# Replacements in a nanobody directed at PhoP

The target was the alkaline phosphatase synthesis transcriptional regulatory protein PhoP from Lacticaseibacillus paracasei subsp. paracasei Lpp123.

Target sequence: MTPKEFELLLYMAKRANRILSREQLLNAIWNFDYAGETRIVDVHISHLREKIEQDTKNPQYIRTVRGFGYKFEVAKT

Starting nanobody, numbered sequentially along the chain: QVQLQESGGGLVQAGGSLRLSCAASGSIPSDVTMGWYRQAPGKQREFVAISVDETLVVAGSVKGRFTISRDNAKNTVYLQMNSLEPEDTAVYYCNVYQDGIHYWGQGTQVTVSA

Backbone model:
Amino acid sequence: MTPKEFELLLYMAKRANRILSREQLLNAIWNFDYAGETRIVDVHISHLREKIEQDTKNPQYIRTVRGFGYKFEVAKT
Amino acid sequence: QVQLQESGGGLVQAGGSLRLSCAASGSIPSDVTMGWYRQAPGKQREFVAISVDETLVVAGSVKGRFTISRDNAKNTVYLQMNSLEPEDTAVYYCNVYQDGIHYWGQGTQVTVSA
Repeated sequence: MTPKEFELLLYMAKRANRILSREQLLNAIWNFDYAGETRIVDVHISHLREKIEQDTKNPQYIRTVRGFGYKFEVAKT
Repeated sequence: QVQLQESGGGLVQAGGSLRLSCAASGSIPSDVTMGWYRQAPGKQREFVAISVDETLVVAGSVKGRFTISRDNAKNTVYLQMNSLEPEDTAVYYCNVYQDGIHYWGQGTQVTVSA
């Protein structure tokens, strides 16, 4: 797991069950200097899914919320 | 300084179970990020499980077999490993992540025989 993949995991897990936009993730992990480069978010989400999802075609942690962004889903404590 | 004390490793037959423990001590916040990583001979260290606040995440390769849990009062994280396979053989490392820094335990050997 790369440093950016870990940072992304940490950020999303701390905000579990909340919808996080691509722009919010880009700003939090890659800063505003990457404005307009939201594809880097999608690439890193894909890489993170490969490491934590049992089946990346049926993700259980990282859900895509079409039109809105991503959500990290976990069981309640 | 963060001090990590790992325990629970050993030799087990395939299909068996082990429970790893890691107690963190020293000057640490009670809600630090703790987790488990492993490194097999000739391979890179890989993610196994992590506890982030109240969120628990387990690697897809061991989901359904491994469970992470945490006792915040004792700053202790556990890894319950069930249905162990020879491919699970590795040195298992406890990790604490705080303020951009990873702190590692000495590792505990887990060996799964066929």

All structures and effects on binding described here were computed, not measured.

## Step 1: p.Asp53Thr, p.Glu54Pro, p.Leu56Arg and p.Val58Ala

All four replacements fell in the binder's CDR2. Asp53 had grazed target Lys14, Glu54 had no steady partner, Leu56 had brushed target Tyr61, and the Val58 backbone had hydrogen-bonded to that tyrosine.

The variant was predicted to bind more weakly than the starting sequence, which remained the parent. Ala58 kept the bond and Arg56 still brushed Tyr61. Binder Ile50 and Val57 gained contact with target Leu9, but Thr53 let go of target Lys14, and binder Gly60 lost its backbone bond to target Ile52. The loop may have settled less favorably, perhaps constrained by the proline.

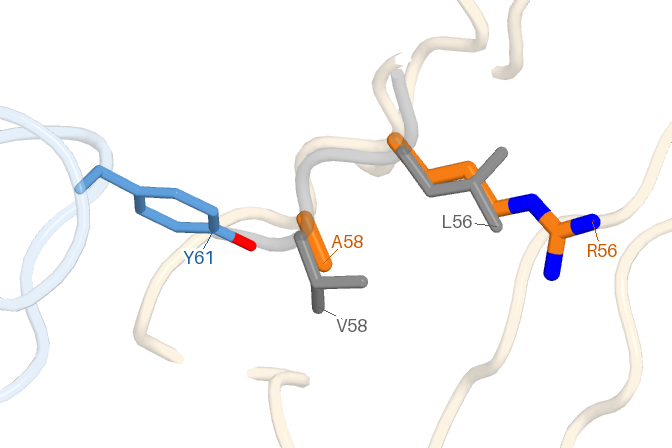
The p.Val58Ala and p.Leu56Arg replacements beside target Tyr61, with old side chains in gray, new ones in orange and target residues in blue. In every panel, a dashed line is a polar contact in that particular model; the text follows the consensus of the predictions, so the two can differ.

## Step 2: p.Val58Pro and p.His102Asp

Binder Val58 supplied the backbone bond to target Tyr61, while His102 in CDR3 rested against target Phe6.

This pair was predicted to be very harmful, and no reliable complex emerged. Since alanine had preserved the bond at 58, proline's restricted backbone and missing amide hydrogen were plausible culprits. Aspartate would also have been a poor neighbor for a phenyl ring.

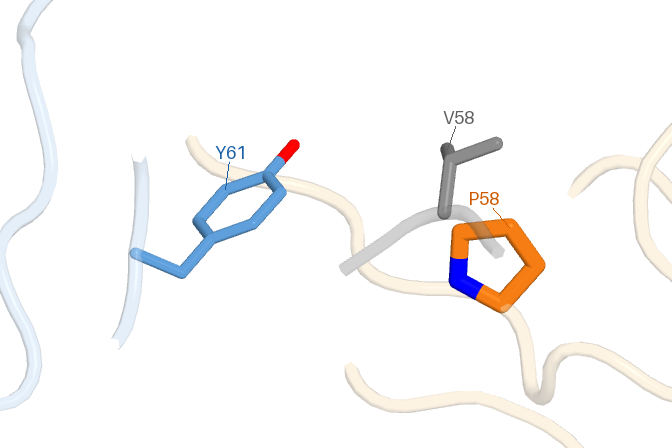
The p.Val58Pro replacement beside target Tyr61.

## Step 3: p.Val52Met, p.Leu56Ile, p.Ala59Val and p.Tyr97Asp

Binder Val52 sat against Leu10, Ala13 and Lys14 on a target helix, and Tyr97 in CDR3 covered Phe6 and Leu10 there. Binder Leu56 only skimmed target Tyr61, as Ala59 did target Lys51 and Ile52.

Much weaker binding was predicted, with no dependable placement of the nanobody. Aspartate at 97 probably left a charge where a ring had covered nonpolar surface, and the longer methionine may have crowded the helix.

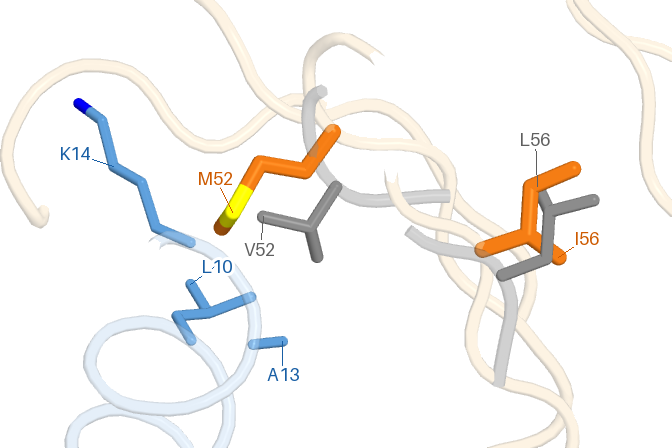
The p.Val52Met and p.Leu56Ile replacements with target Leu10, Ala13 and Lys14.

## Step 4: p.Ile50Gly, p.Val52Ile, p.Glu54Asp and p.Leu56Glu

In CDR2, Ile50 leaned on target Phe6, and Val52 on target Leu10, Ala13 and Lys14. Binder Glu54 and Leu56 made little or no contact.

The combination was predicted to bind far more weakly, and its position on the target was unresolved. Glycine removed an entire hydrophobic side chain, the likeliest loss, although the extra bulk at 52 could have contributed.

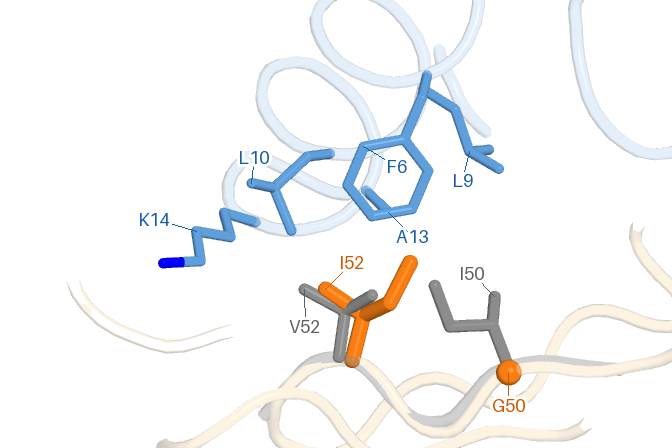
The p.Val52Ile and p.Ile50Gly replacements with target Phe6, Leu9, Leu10, Ala13 and Lys14.

## Step 5: p.Leu56Ile, p.Val57Gln, p.Tyr97Arg and p.His102Tyr

Binder Val57 nestled among target Ile52, Tyr61 and Phe72, with Leu56 at the edge of Tyr61. In CDR3, Tyr97 and His102 shared target Phe6, and Tyr97 also reached target Leu10.

These replacements were predicted to be strongly harmful and yielded no convincing binding mode. Glutamine and arginine brought polar groups to two largely nonpolar patches, where shedding water would presumably have gone unrewarded.

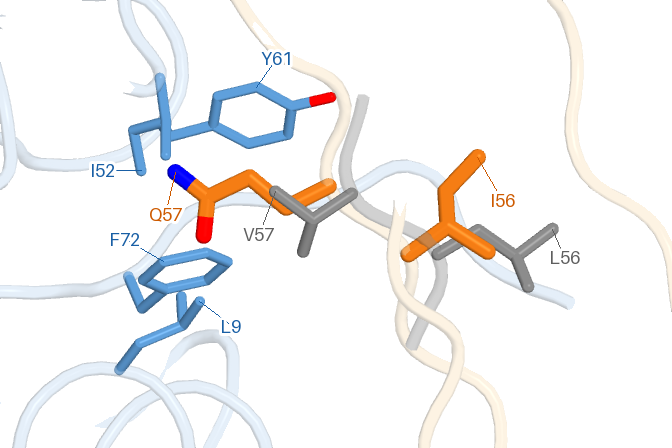
The p.Val57Gln and p.Leu56Ile replacements, overlaid on the parent's pose, with target Leu9, Ile52, Tyr61 and Phe72.

## Step 6: p.Ile50Leu, p.Thr55Val, p.Val57Phe and p.Tyr97Phe

Binder Thr55 hydrogen-bonded to the backbone of target Ala13 and touched that residue, Phe72 and Val74. Binder Ile50 met target Phe6, Val57 met target Ile52, Tyr61 and Phe72, and Tyr97 met target Phe6 and Leu10.

The variant was predicted to bind more tightly and became the parent sequence. Leu50 added target Leu9 to its contacts, and Phe57 exchanged target Ile52 for Leu9 while keeping both aromatic partners. Phe97 held the same contacts without a hydroxyl. Val55 gave up the hydrogen bond and touched only target Val74. Fuller nonpolar packing around Leu9 probably outweighed that loss, though no single replacement could be credited.

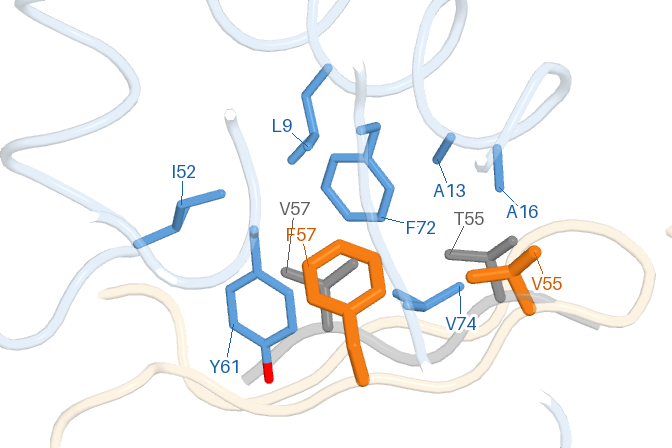
The p.Val57Phe and p.Thr55Val replacements with target Leu9, Ala13, Tyr61, Phe72 and Val74.

## Step 7: p.Leu50Thr, p.Val52Tyr, p.Asp53Asn and p.Phe57Ile

In the new parent, Leu50 contacted target Phe6 and Leu9, and Phe57 contacted target Leu9, Tyr61 and Phe72. Binder Val52 lay along target Leu10, Ala13 and Lys14, with Asp53 also against that lysine.

The prediction was for much weaker binding, without a trustworthy pose. Smaller residues at 50 and 57 may have uncovered Leu9, while tyrosine was probably too large for the valine's place.

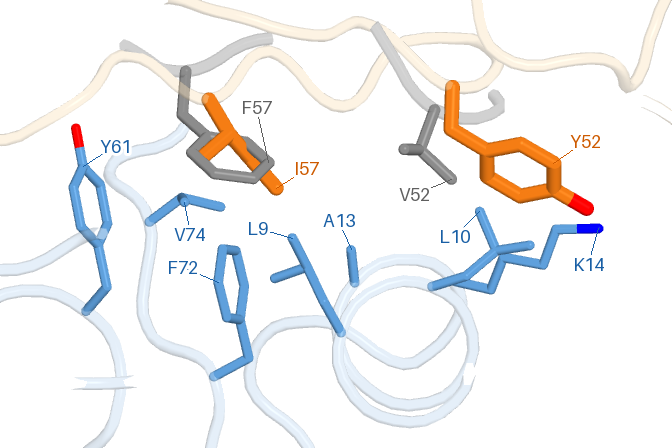
The p.Phe57Ile and p.Val52Tyr replacements, overlaid on the parent's pose, with target Leu9, Leu10, Ala13, Lys14, Tyr61 and Phe72.

## Step 8: p.Leu50Ala and p.Val55Ile

Binder Leu50 bridged target Phe6 and Leu9, while Val55 touched Val74 in a target loop.

Although both positions stayed nonpolar, the pair was predicted to be very harmful, and the binder could not be placed with confidence. Alanine was probably too short to reach the helix, echoing the earlier glycine, but a poor fit of Ile55 could not be excluded.

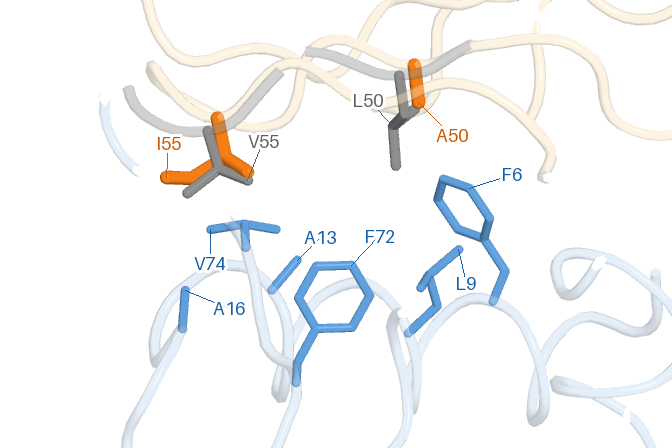
The p.Val55Ile and p.Leu50Ala replacements with target Phe6, Leu9, Ala13, Phe72 and Val74.

## Step 9: p.Thr33Ile, p.Phe57Leu, p.Ala59Arg and p.His102Phe

Thr33 in CDR1 touched target Leu10, and binder His102 touched target Phe6. Binder Phe57 lay against target Leu9, Tyr61 and Phe72, and Ala59 grazed target Ile52.

This design was predicted to bind more weakly than its parent. Ile33 added target Phe6, Leu57 and Phe102 kept their predecessors' partners, and Arg59 skimmed target Lys51 and Ile52. Binder Val52, however, lost target Ala13. Leucine may have filled the aromatic site less well, and arginine brought a positive charge near a lysine.

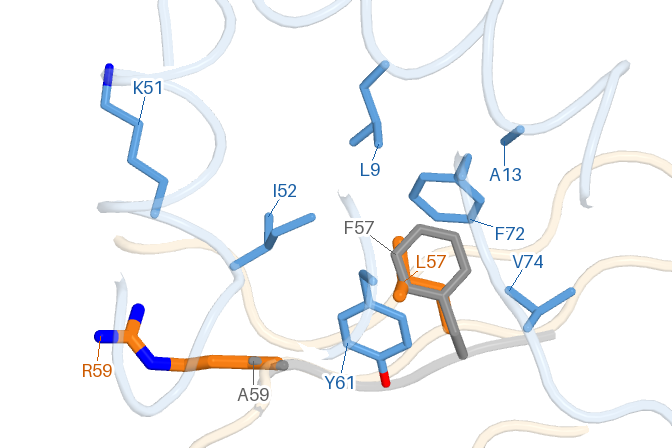
The p.Phe57Leu and p.Ala59Arg replacements with target Leu9, Lys51, Ile52, Tyr61 and Phe72.

## Step 10: p.Leu50Asn and p.Phe57Met

Binder Leu50 and Phe57 converged on target Leu9, the first also touching target Phe6 and the second target Tyr61 and Phe72.

Binding was predicted to be far weaker, and the modelled nanobody adopted a different pose. Asn50 hydrogen-bonded to the backbone of target Asn31 and touched target Phe32, while Met57 met target Phe32 and Asp33. The shift suggested that the original site had lost its hydrophobic anchoring.

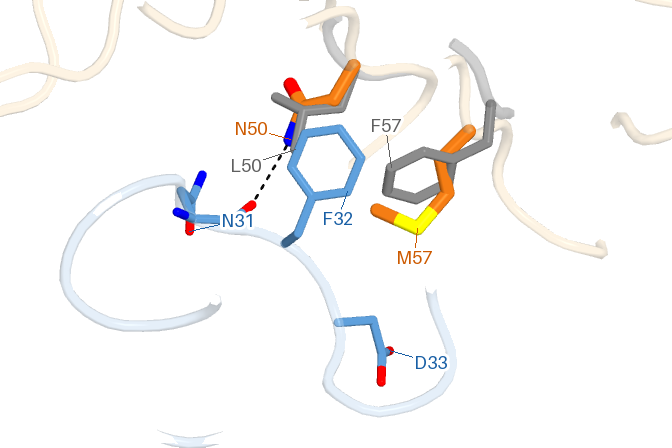
The p.Phe57Met and p.Leu50Asn replacements, with the parent overlaid on the new pose, beside target Asn31, Phe32 and Asp33.

## Step 11: p.Leu50Phe, p.Val52Leu, p.Asp53Asn and p.His102Tyr

All four binder positions faced one target helix: Leu50 at Phe6 and Leu9, Val52 at Leu10, Ala13 and Lys14, Asp53 at Lys14, and His102 at Phe6.

The set was predicted to be harmful despite new contacts. Phe50 reached target Ala13, Phe57 gained target Ile52, and Tyr102 touched target Pro3 and hydrogen-bonded to the backbone of target Met1. Meanwhile Leu52 kept only target Lys14, Asn53 had no steady partner, and binder Thr33 lost target Leu10. The larger residues at 50 and 52 may have pushed the binder off Leu10.

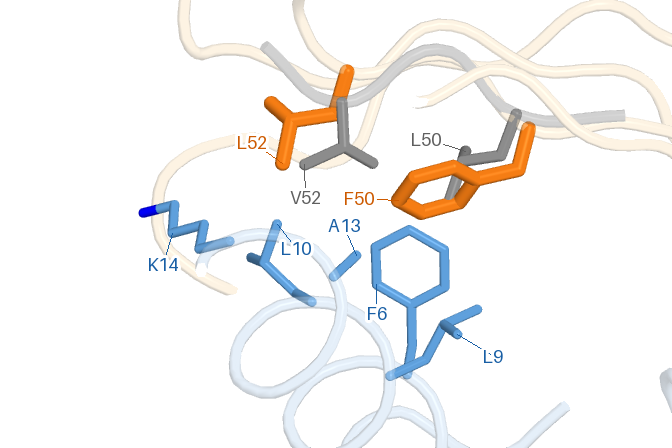
The p.Leu50Phe and p.Val52Leu replacements with target Phe6, Leu9, Leu10, Ala13 and Lys14.

## Step 12: p.Pro29Ser and p.Thr33Val

Both replacements lay in CDR1, where Pro29 had no steady target contact and Thr33 rested on target Leu10.

The pair was predicted to be helpful and was carried forward in the parent sequence. Ser29 stayed clear of the target, and Val33 kept the Leu10 contact. Valine has threonine's shape with a methyl in place of the hydroxyl, which plausibly suited the leucine better. An indirect effect of Ser29 on the loop remained possible.

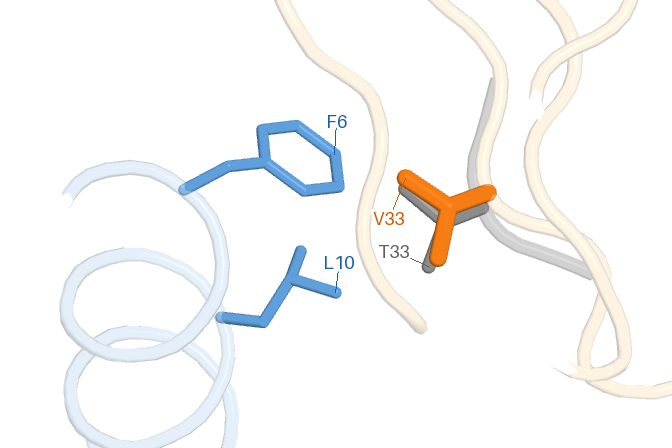
The p.Thr33Val replacement with target Phe6 and Leu10.

## Step 13: p.Asp53Glu and p.Phe57Val

Binder Asp53 now only grazed target Lys14, and Phe57 still contacted target Leu9, Tyr61 and Phe72.

Weaker binding was predicted for this variant. Glu53 grazed the lysine just as aspartate had. Val57, the starting residue, regained target Ile52 but lost Leu9, and binder Gly60 recovered a backbone bond to target Lys51. With so little altered at 53, the result pointed toward the value of the ring at 57.

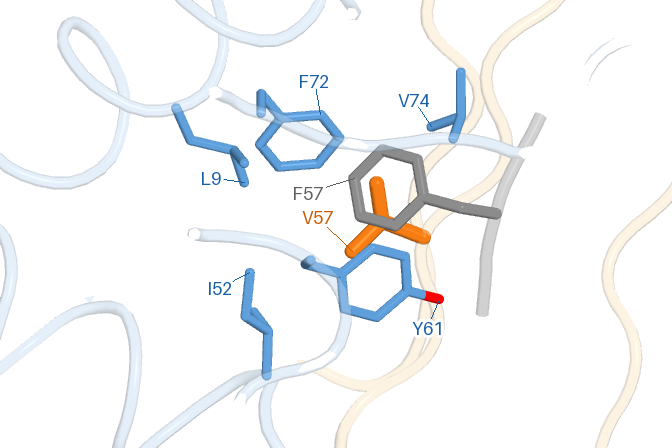
The p.Phe57Val replacement with target Leu9, Ile52, Tyr61 and Phe72.

## Step 14: p.Val33Ile, p.Leu50Thr, p.Asp53Gly and p.Ala59Ser

In this parent, Val33 touched target Leu10 and Leu50 touched target Leu9. Binder Asp53 and Ala59 made glancing contact with target Lys14 and Ile52, respectively.

The variant was predicted to bind much more weakly. Ile33 and Ser59 preserved the earlier contacts, but neither Thr50 nor Gly53 had a steady partner. The loss at 50 probably mattered most, as every design with a small or polar residue there had fared very poorly.

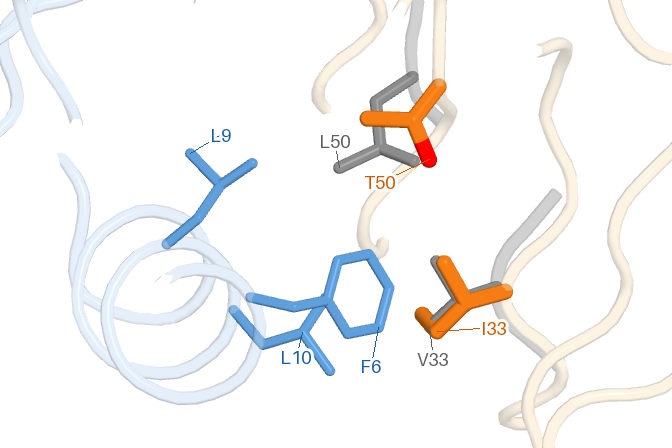
The p.Val33Ile and p.Leu50Thr replacements with target Phe6, Leu9 and Leu10.

## Step 15: p.Leu50Lys, p.Phe57Met, p.Ala59Val and p.Phe97Asn

Binder Leu50 and Phe57 shared target Leu9, with Phe57 also against target Tyr61 and Phe72. Binder Phe97 covered target Phe6 and Leu10, and Ala59 brushed target Ile52.

Together these replacements were predicted to be severely harmful, leaving no credible docked arrangement. Removing both rings and placing a charge at 50 probably dismantled much of the nonpolar interface.

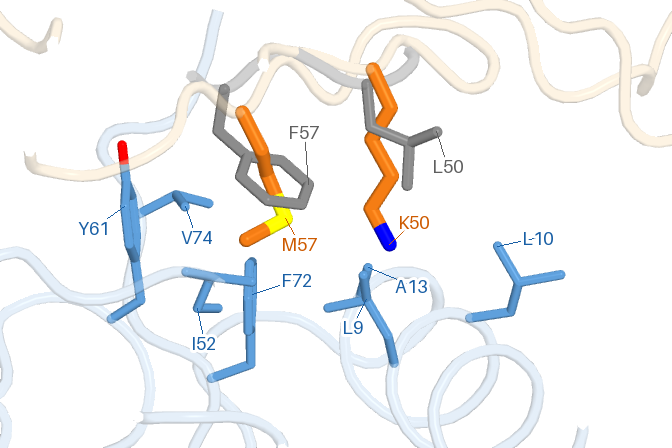
The p.Leu50Lys and p.Phe57Met replacements, overlaid on the parent's pose, with target Leu9, Leu10, Tyr61 and Phe72.

## Step 16: p.Leu50Ser and p.Val52Glu

Binder Leu50 met target Leu9, and Val52 met target Leu10, Ala13 and Lys14.

The design was predicted to bind far more weakly, and its pose remained uncertain. Glutamate might in principle have paired with Lys14, but any such benefit seemed too small to offset losing two nonpolar side chains against the helix.

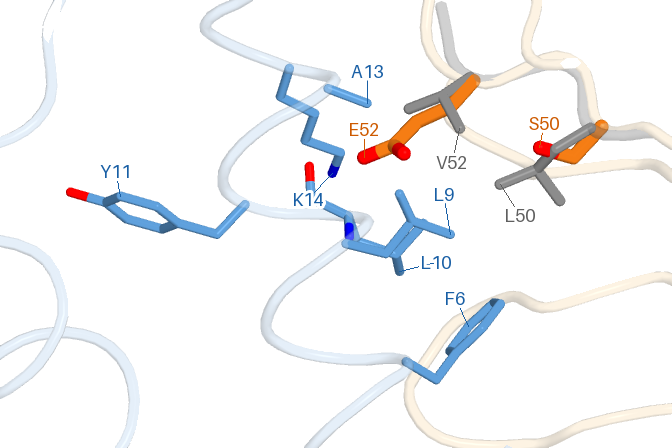
The p.Val52Glu and p.Leu50Ser replacements, overlaid on the parent's pose, with target Leu9, Leu10, Ala13 and Lys14.

## The final design and what PhoP favored

The best design came from step 12 and carried p.Pro29Ser, p.Thr33Val, p.Ile50Leu, p.Thr55Val, p.Val57Phe and p.Tyr97Phe. It was predicted to bind much more tightly than the starting nanobody, with moderate confidence in the modelled interface.

Final sequence: QVQLQESGGGLVQAGGSLRLSCAASGSISSDVVMGWYRQAPGKQREFVALSVDEVLFVAGSVKGRFTISRDNAKNTVYLQMNSLEPEDTAVYYCNVFQDGIHYWGQGTQVTVSA

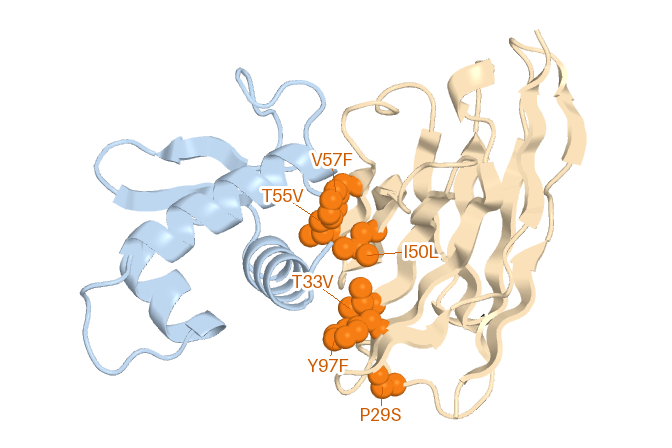
The final complex, with the target in pale blue, the binder in pale orange and side chains that differ from the start as orange spheres.

The predictions favored closely fitted nonpolar side chains along the target helix running from Phe6 to Lys14. On the binder, that meant leucine at 50 against Leu9, compact valines at 33 and 52 around Leu10, and a ring at 97 over Phe6 and Leu10, with His102 alongside. They also favored phenylalanine at binder position 57, spanning target Leu9, Tyr61 and Phe72. Binder Val55 against target Val74, framework Phe47 against target Met1 and Ile52, and backbone bonds from Val58 and Gly60 to target Tyr61 and Ile52 completed the interface.

Because replacements always came in groups, the cautions are inferences. The predictions argued against small or polar residues at binder position 50, anything larger than valine at 52, polar or charged residues at 57 and 97, and proline at 58. Extra hydrogen bonds at the edges did not make up for poorer packing at the center.